# Reading a chaperone's binding surface, one substitution at a time

## The target surface

The target is a type III secretion system chaperone from Succinivibrio. The patch the binder covers has a nonpolar centre and an acidic edge. Leu10, Val13 and Leu14 on one helix, and Leu106, Ile107 and Leu110 on another, lie near a strand running through Ser27, Val28, Leu29 and Phe30. A loop, Asn15 to Leu18, adds Ile16. Around them sit the acidic residues Asp31, Glu32, Glu34, Glu49 and Glu103.

Target sequence: MKSDELLKQLGEVLNIELSFTENGYCSVLFDEDEVVFEKFGSQLYLISELGKIQDNMQVLRRVLSANYLGEESGQATISIKEEDDTFVMHRIIDGDIPYPDFEKVLIIFLKAVRYWKEWISIPFPEDADKKNEASVRPDFSIMVDQLS

The binder is a 79-residue minibinder. Its first strand pairs with the target strand, Ile6 opposite Asp31 and Ile8 opposite Leu29, while its first helix points arginines at the acidic edge. Its second strand reaches the loop around Asn15 and Ile16.

Starting design: QLMPRIVIAGNWDGLSREARREVARAARRVLKKYDYKGRVFILFNPDEPSRLQVNIPDADEDLREDIEDAVLEVVEANQ

The predicted pose of the binder on its target:
Amino acid sequence: MKSDELLKQLGEVLNIELSFTENGYCSVLFDEDEVVFEKFGSQLYLISELGKIQDNMQVLRRVLSANYLGEESGQATISIKEEDDTFVMHRIIDGDIPYPDFEKVLIIFLKAVRYWKEWISIPFPEDADKKNEASVRPDFSIMVDQLS
Amino acid sequence: QLMPRIVIAGNWDGLSREARREVARAARRVLKKYDYKGRVFILFNPDEPSRLQVNIPDADEDLREDIEDAVLEVVEANQ
Repeated sequence: MKSDELLKQLGEVLNIELSFTENGYCSVLFDEDEVVFEKFGSQLYLISELGKIQDNMQVLRRVLSANYLGEESGQATISIKEEDDTFVMHRIIDGDIPYPDFEKVLIIFLKAVRYWKEWISIPFPEDADKKNEASVRPDFSIMVDQLS
Repeated sequence: QLMPRIVIAGNWDGLSREARREVARAARRVLKKYDYKGRVFILFNPDEPSRLQVNIPDADEDLREDIEDAVLEVVEANQ
């Protein structure tokens, strides 16, 4: 019910009519980034696929460290969806928060999604010069500060 | 501020992820053709997924219709 009001207000801001399906989902594409809104009890889930897993220990370690205290994940969680072999970002919020707080959460979530989709899309070569590979990937805090 | 250029929502559960990406690409191609800098809102009808609403503030009807046609062509090709 409260999540329904957040989604309705989001639709008003976006000038589009938004509602959950009977299964409790609403999928919205924000430019190139799809976010699935899912209600679950009194909570609202924000979910976005980031890309195919690179089965490389340096990649997996970096993604795990990004989750530490939410500092490089935009207070979200990056995990593996085993069924699809993909990295997925999600955030769980209280559906009872004021809309302005929800909008701030969504903006930060989309910035984190955009950063990690780009980071994950760059192949990590097993035999390549690791110095060169590191130099082409921007730091999360620099990129997020420069977005919007 | 939440300022996307293209927002697509509604009932498109019958479209694969690849088809959804192709819908977005089709809309972008039309926007580029018209050099349109504004925002586009596309809503798939929950009862009839092949029916959609396209809202483009301050745009002429030709742009709106071209986006509708391009999106529907992708939807029909991927059903």

Every structure below, and every gain, loss or tie, is a computed estimate, not a measurement. Each candidate is compared with the working design, the best found up to that point.

## Around Leu29 and the Ile16 loop

Problem: The binder's Trp12, in the loop after the first strand, packs against the target's Leu29. What does W12F do?

Solution: The candidate ranks far better and becomes the working design. Phe12 rests on both Ser27 and Leu29. Elsewhere, the binder's Arg25 gains a salt bridge with Glu32, and Arg20 now packs on Leu29. A smaller aromatic ring probably suits this spot better than the bulk of tryptophan.

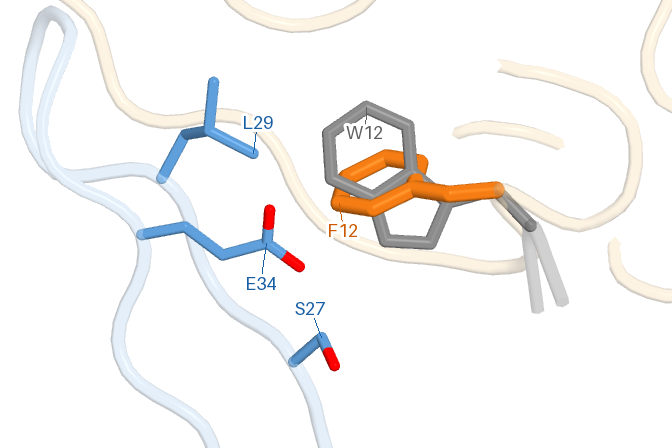
Close-up of W12F, with the old side chain in gray, the new one in orange and the target's Ser27, Leu29 and Glu34 in blue. These views use one predicted model apiece and draw its polar contacts as dashes; only those that persist from model to model count as bonds in the text.

Problem: Ala9, on the binder's first strand, lightly touches the target's Ile16, Leu18, Ser27 and Val28. What follows from A9E?

Solution: Predicted binding is greatly reduced, so the working design stays. The model cannot place Glu9 with confidence. The likely trouble is a larger, charged side chain among mostly nonpolar neighbours.

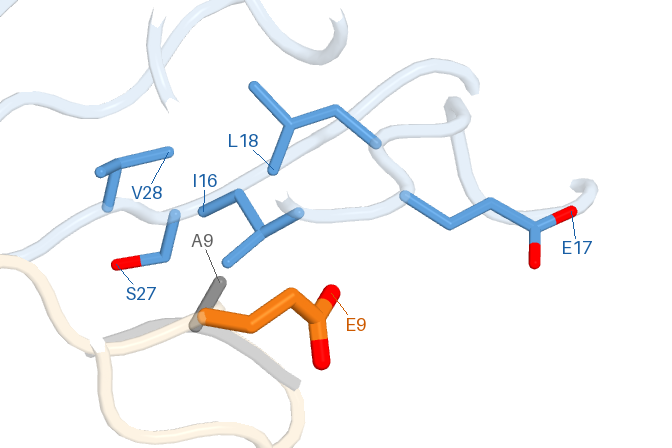
Close-up of A9E beside the target's Ile16, Glu17, Leu18, Ser27 and Val28.

Problem: Arg20, on the first helix, packs on the target's Leu29 and forms a salt bridge with Glu34. Ile42, on the second strand, only grazes Ile16. How does R20H/I42V fare?

Solution: It ranks far worse and is not kept. Neither new side chain is confidently placed. Histidine is shorter than arginine and usually carries less positive charge, which may weaken the pull toward Glu34, but the pair cannot show how much each substitution costs.

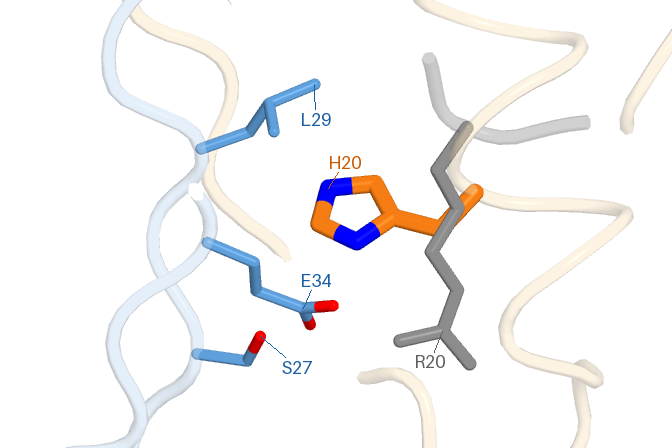
Close-up of R20H near the target's Ser27, Leu29 and Glu34.

## The acidic edge and the second strand

Problem: Two more helix arginines face acidic target residues: Arg17 forms salt bridges with Glu34 and Glu49, and Arg28 with Glu32. What happens with R17M/R28Q?

Solution: This candidate is expected to be a weaker binder, and the working design is unchanged. Met17 packs on Glu34, while Gln28 makes only slight contact with Asp31 and Glu32. Losing two positive charges at once beside an acidic edge is a plausible cause, though the shares stay unknown.

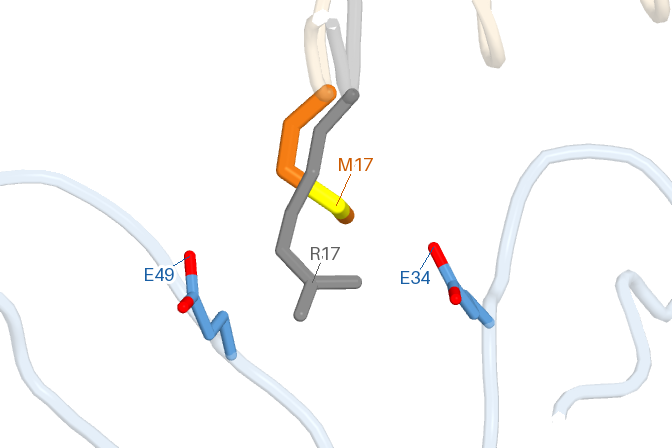
Close-up of R17M facing the target's Glu34 and Glu49.

Problem: Leu43, on the second strand, packs on the target's Ile16. Can an aromatic side chain replace it, as in L43Y?

Solution: No gain here: the candidate ranks far worse and is dropped. Tyr43 still packs on Ile16, yet the binder's Phe12 and Arg20 both lose their packing on Leu29, and Leu2 loses Phe30. The larger, more polar side chain may disturb the surrounding fit.

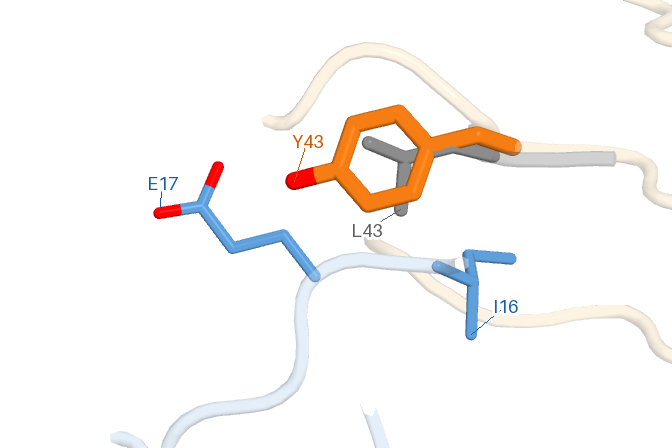
Close-up of L43Y beside the target's Ile16 and Glu17.

Problem: Arg5 hydrogen-bonds to the target's Asp31 through its own backbone, and Phe41 packs on Leu14 and Asn15. What does R5Q/F41A change?

Solution: Predicted binding is improved, and both substitutions enter the working design. Ala41 packs on Ile16, Gln5 touches Asp31 only lightly, and the side chain of the binder's Asn55 gains a hydrogen bond to the backbone of Asn15. Leu2, however, loses its packing on Leu14, Phe30 and Leu106. The contacts do not clearly explain the gain, nor which substitution brings it.

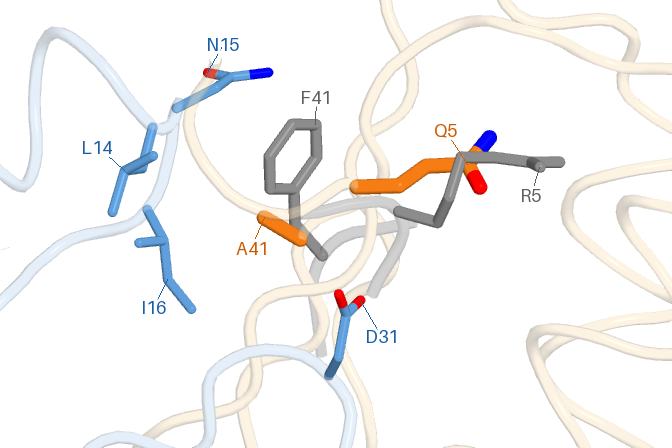
Close-up of R5Q/F41A with the target's Leu14, Asn15, Ile16 and Asp31.

Problem: Arg17 now packs on the target's Glu49 and forms a salt bridge with it. What if the charge gives way to a ring, in R17F?

Solution: Predicted binding is about unchanged, and the working design keeps Arg17. Phe17 packs on Glu34 and Glu49, Leu2 regains Leu14 and Leu106, and Val7 reaches Ile16. These added contacts may offset the lost salt bridge.

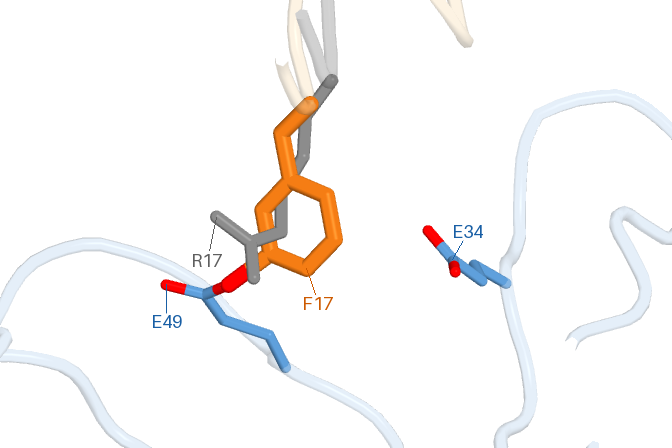
Close-up of R17F with the target's Glu34 and Glu49.

Problem: Met3, in the loop before the first strand, packs on the target's Leu14, Phe30 and Ile107. Arg25, on the helix, forms a salt bridge with Glu32. What does M3Q/R25M do?

Solution: The candidate ranks better and is the new working design. That is surprising from the contacts at the two sites, since Gln3 has no steady partner on the target and Met25 barely reaches Glu32. Nearby, Leu2 now packs on Glu103 and Leu106, and Pro4 on Leu14, which may help compensate. The two substitutions are not separated.

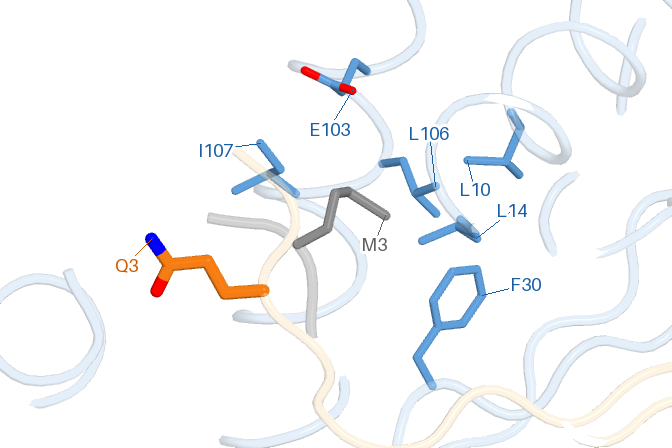
Close-up of M3Q with the target's Leu10, Leu14, Phe30, Glu103, Leu106 and Ile107.

Problem: Return to the second strand, where Ile42 grazes the target's Ile16 and Leu43 packs on it. Are polar side chains accepted, as in I42S/L43K?

Solution: Predicted binding is greatly reduced, and the working design stands. Ser42 still grazes Ile16, and the side chain of Lys43 hydrogen-bonds to the backbone of Glu17. That new bond apparently does not repay the loss of nonpolar side chains near Ile16.

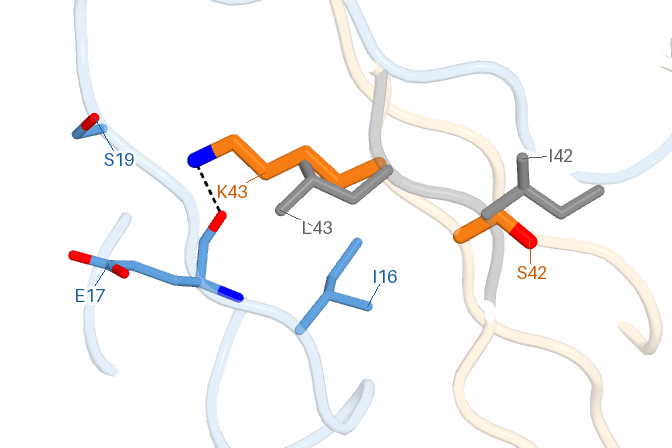
Close-up of I42S/L43K with the target's Ile16, Glu17 and Ser19.

## The pairing strand and the loop before it

Problem: Pro4 packs on the target's Leu14 and Phe30, and Val7 on Leu14 and Ile16. What comes of trimming one and making the other more polar, in P4A/V7T?

Solution: The candidate ranks about level, so nothing is carried forward. Ala4 keeps only Phe30, and Thr7 only Leu14. The backbone of Gln3 gains a hydrogen bond to Arg114, while the binder's Asp13 loses one to Tyr25. Gains and losses may roughly cancel.

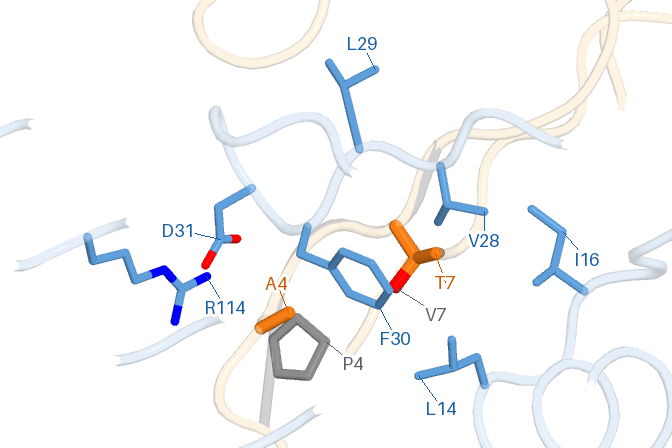
Close-up of P4A/V7T with the target's Leu14, Ile16, Val28, Leu29, Phe30, Asp31 and Arg114.

Problem: Ile6 pairs with the target's Asp31 through its backbone, and Phe12 packs on Ser27 and Leu29. What does I6T/F12Y bring?

Solution: It is expected to be a much weaker binder and is set aside. Thr6 keeps the backbone pairing and adds a side-chain hydrogen bond to Asp31, but Tyr12 has no steady contact with the target. The added hydroxyl may sit poorly near Leu29, though the effect of I6T is not isolated.

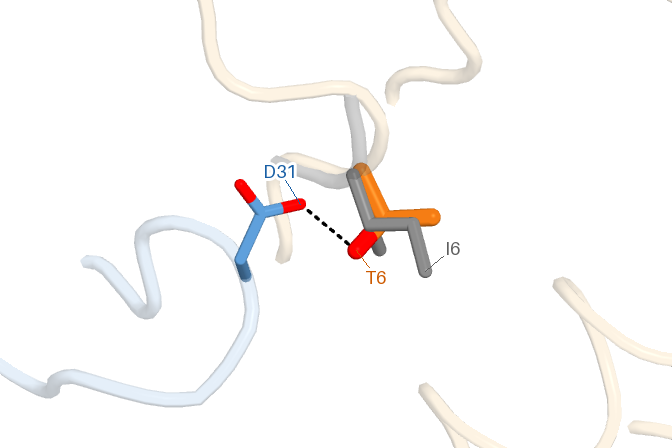
Close-up of I6T beside the target's Asp31.

Problem: Pro4 is still in the working design, packed on the target's Leu14 and Phe30. What if it carries a positive charge, P4K?

Solution: This one ranks worse, and proline remains. Lys4 packs on Phe30, Asp31 and Leu110 but gives up Leu14, and Leu2 loses Glu103. A charged side chain is probably less at home than proline in this largely nonpolar spot, even with Asp31 close by.

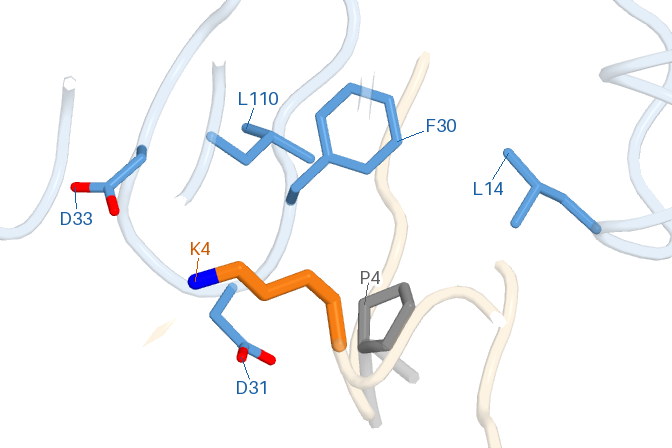
Close-up of P4K with the target's Leu14, Phe30, Asp31, Asp33 and Leu110.

Problem: Ile8 pairs with the target's Leu29 and also packs on it, while the side chain of Arg39 hydrogen-bonds to the backbone of Val13. How does I8M/R39L compare?

Solution: Predicted binding is reduced, and the working design holds. Met8 keeps both the pairing and the packing, and Leu39 packs on Leu14 in place of the hydrogen bond. Phe12 and Arg20 lose their packing on Leu29, a possible reason for the drop, but the pair leaves the responsible substitution open.

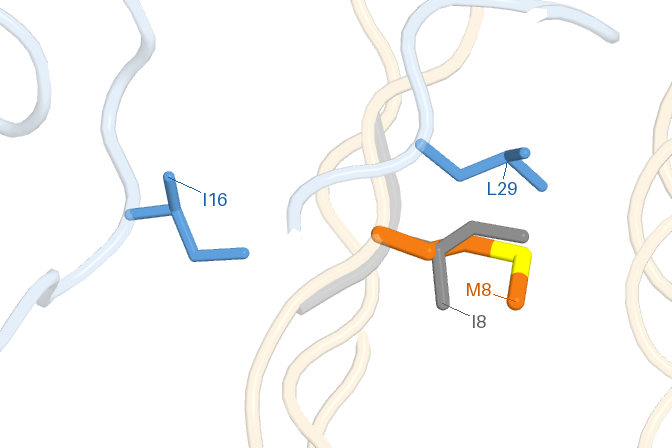
Close-up of I8M with the target's Ile16 and Leu29.

Problem: Val7 packs on the target's Leu14 and Ile16, and Ala41 on Ile16. Does added nonpolar bulk matter in V7I/A41I?

Solution: Hardly, by this estimate: predicted binding is about the same, and the candidate is not adopted. Ile7 keeps Leu14 but loses Ile16, which Ile41 still covers. Both sites stay nonpolar, which may be why so little changes.

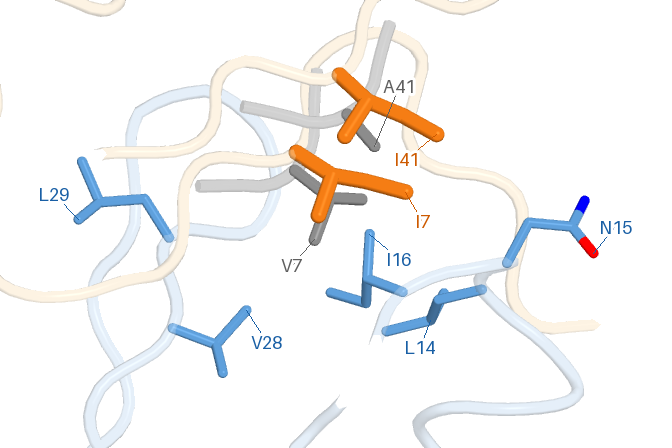
Close-up of V7I/A41I with the target's Leu14, Asn15, Ile16, Val28 and Leu29.

Problem: Ile8 is tested alone this time, in I8F. Can a ring sit against the target's Leu29?

Solution: It can, with no predicted advantage; the candidate ranks about equal and the working design stays. Phe8 keeps the backbone pairing and the packing on Leu29. One nonpolar side chain seems to stand in for another here.

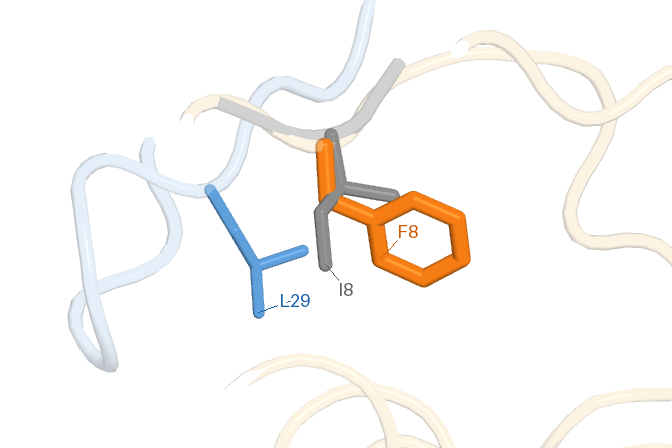
Close-up of I8F against the target's Leu29.

## The second strand and the binder's N-terminal end

Problem: Ile42 and Leu43 lie near the target's Ile16, the first lightly and the second packed on it. What does I42N/L43M do?

Solution: The candidate ranks far worse and is rejected. Neither new side chain is placed with confidence. Asparagine puts a polar group where a nonpolar one was, a likely handicap, but the part played by Met43 cannot be read separately.

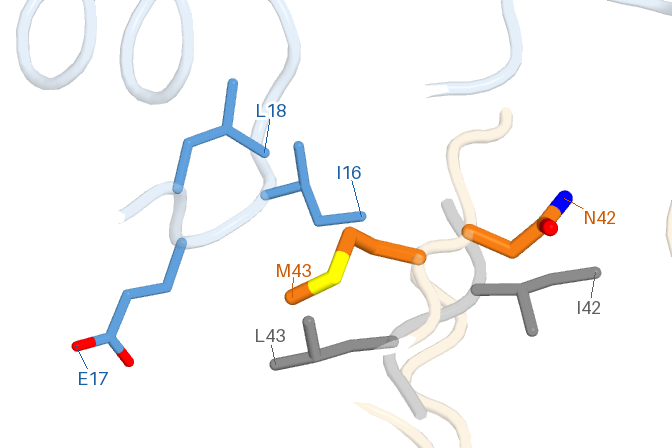
Close-up of I42N/L43M, the variant laid onto the earlier design's pose, with the target's Ile16, Glu17 and Leu18.

Problem: Leu2, near the binder's N-terminus, packs on the target's Glu103, Leu106 and Ile107, and Ile42 grazes Ile16. What is the effect of L2R/I42T?

Solution: Predicted binding falls sharply, and the working design is kept. The whole pose shifts. Arg2 ends up against Lys111, where like charges should repel, while Thr42 still touches Ile16 only lightly. Pro4 loses Leu14 and Val7 loses Ile16. The pair does not reveal which substitution moves the binder.

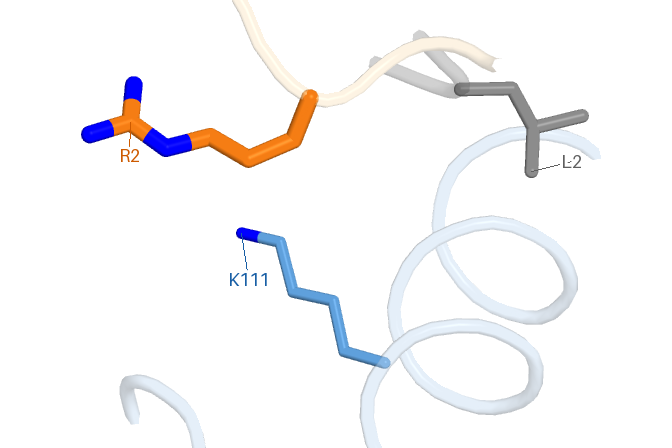
Close-up of L2R, the old binder laid onto the new pose, with the target's Lys111.

The best design overall is therefore the one carrying W12F, R5Q/F41A and M3Q/R25M. It ranks far better than the starting design.

Final design: QLQPQIVIAGNFDGLSREARREVAMAARRVLKKYDYKGRVAILFNPDEPSRLQVNIPDADEDLREDIEDAVLEVVEANQ

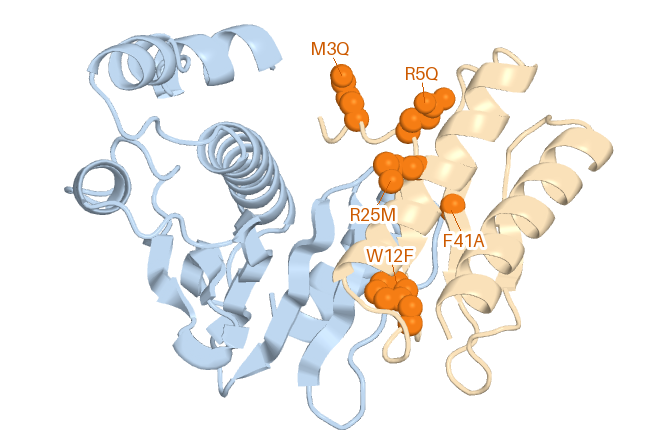
The whole final complex, target in pale blue and binder in pale orange, with side chains that differ from the start as orange spheres.

## What this target wants from a binder

The predictions favor a nonpolar core with positive charge at its edge. Against Leu29, they favor phenylalanine at position 12 over tryptophan; tyrosine was seen only in a losing pair. Position 8 pairs through its backbone and takes isoleucine or phenylalanine equally well, with methionine in doubt. Position 9 is best kept small and uncharged.

Near Ile16, leucine at 43 looks important: tyrosine alone is costly, and lysine and methionine appear only in pairs that fall far. Isoleucine at 42 also looks worth keeping, though every replacement there came with a partner. Position 41 accepts alanine, and perhaps isoleucine.

Toward Leu14, Phe30 and Leu106, the predictions favor leucine at 2 and proline at 4. Lysine at 4 is unfavorable, while alanine was neutral alongside V7T. Position 7 seems tolerant.

At the acidic edge, arginines at 20 and 28 are the safer choice, though neither was tested alone. Arginine at 17 can be exchanged for phenylalanine without predicted loss, and Arg25 proved dispensable alongside M3Q. The thing to avoid is charge or added polarity against the nonpolar centre, even where it gains a new hydrogen bond.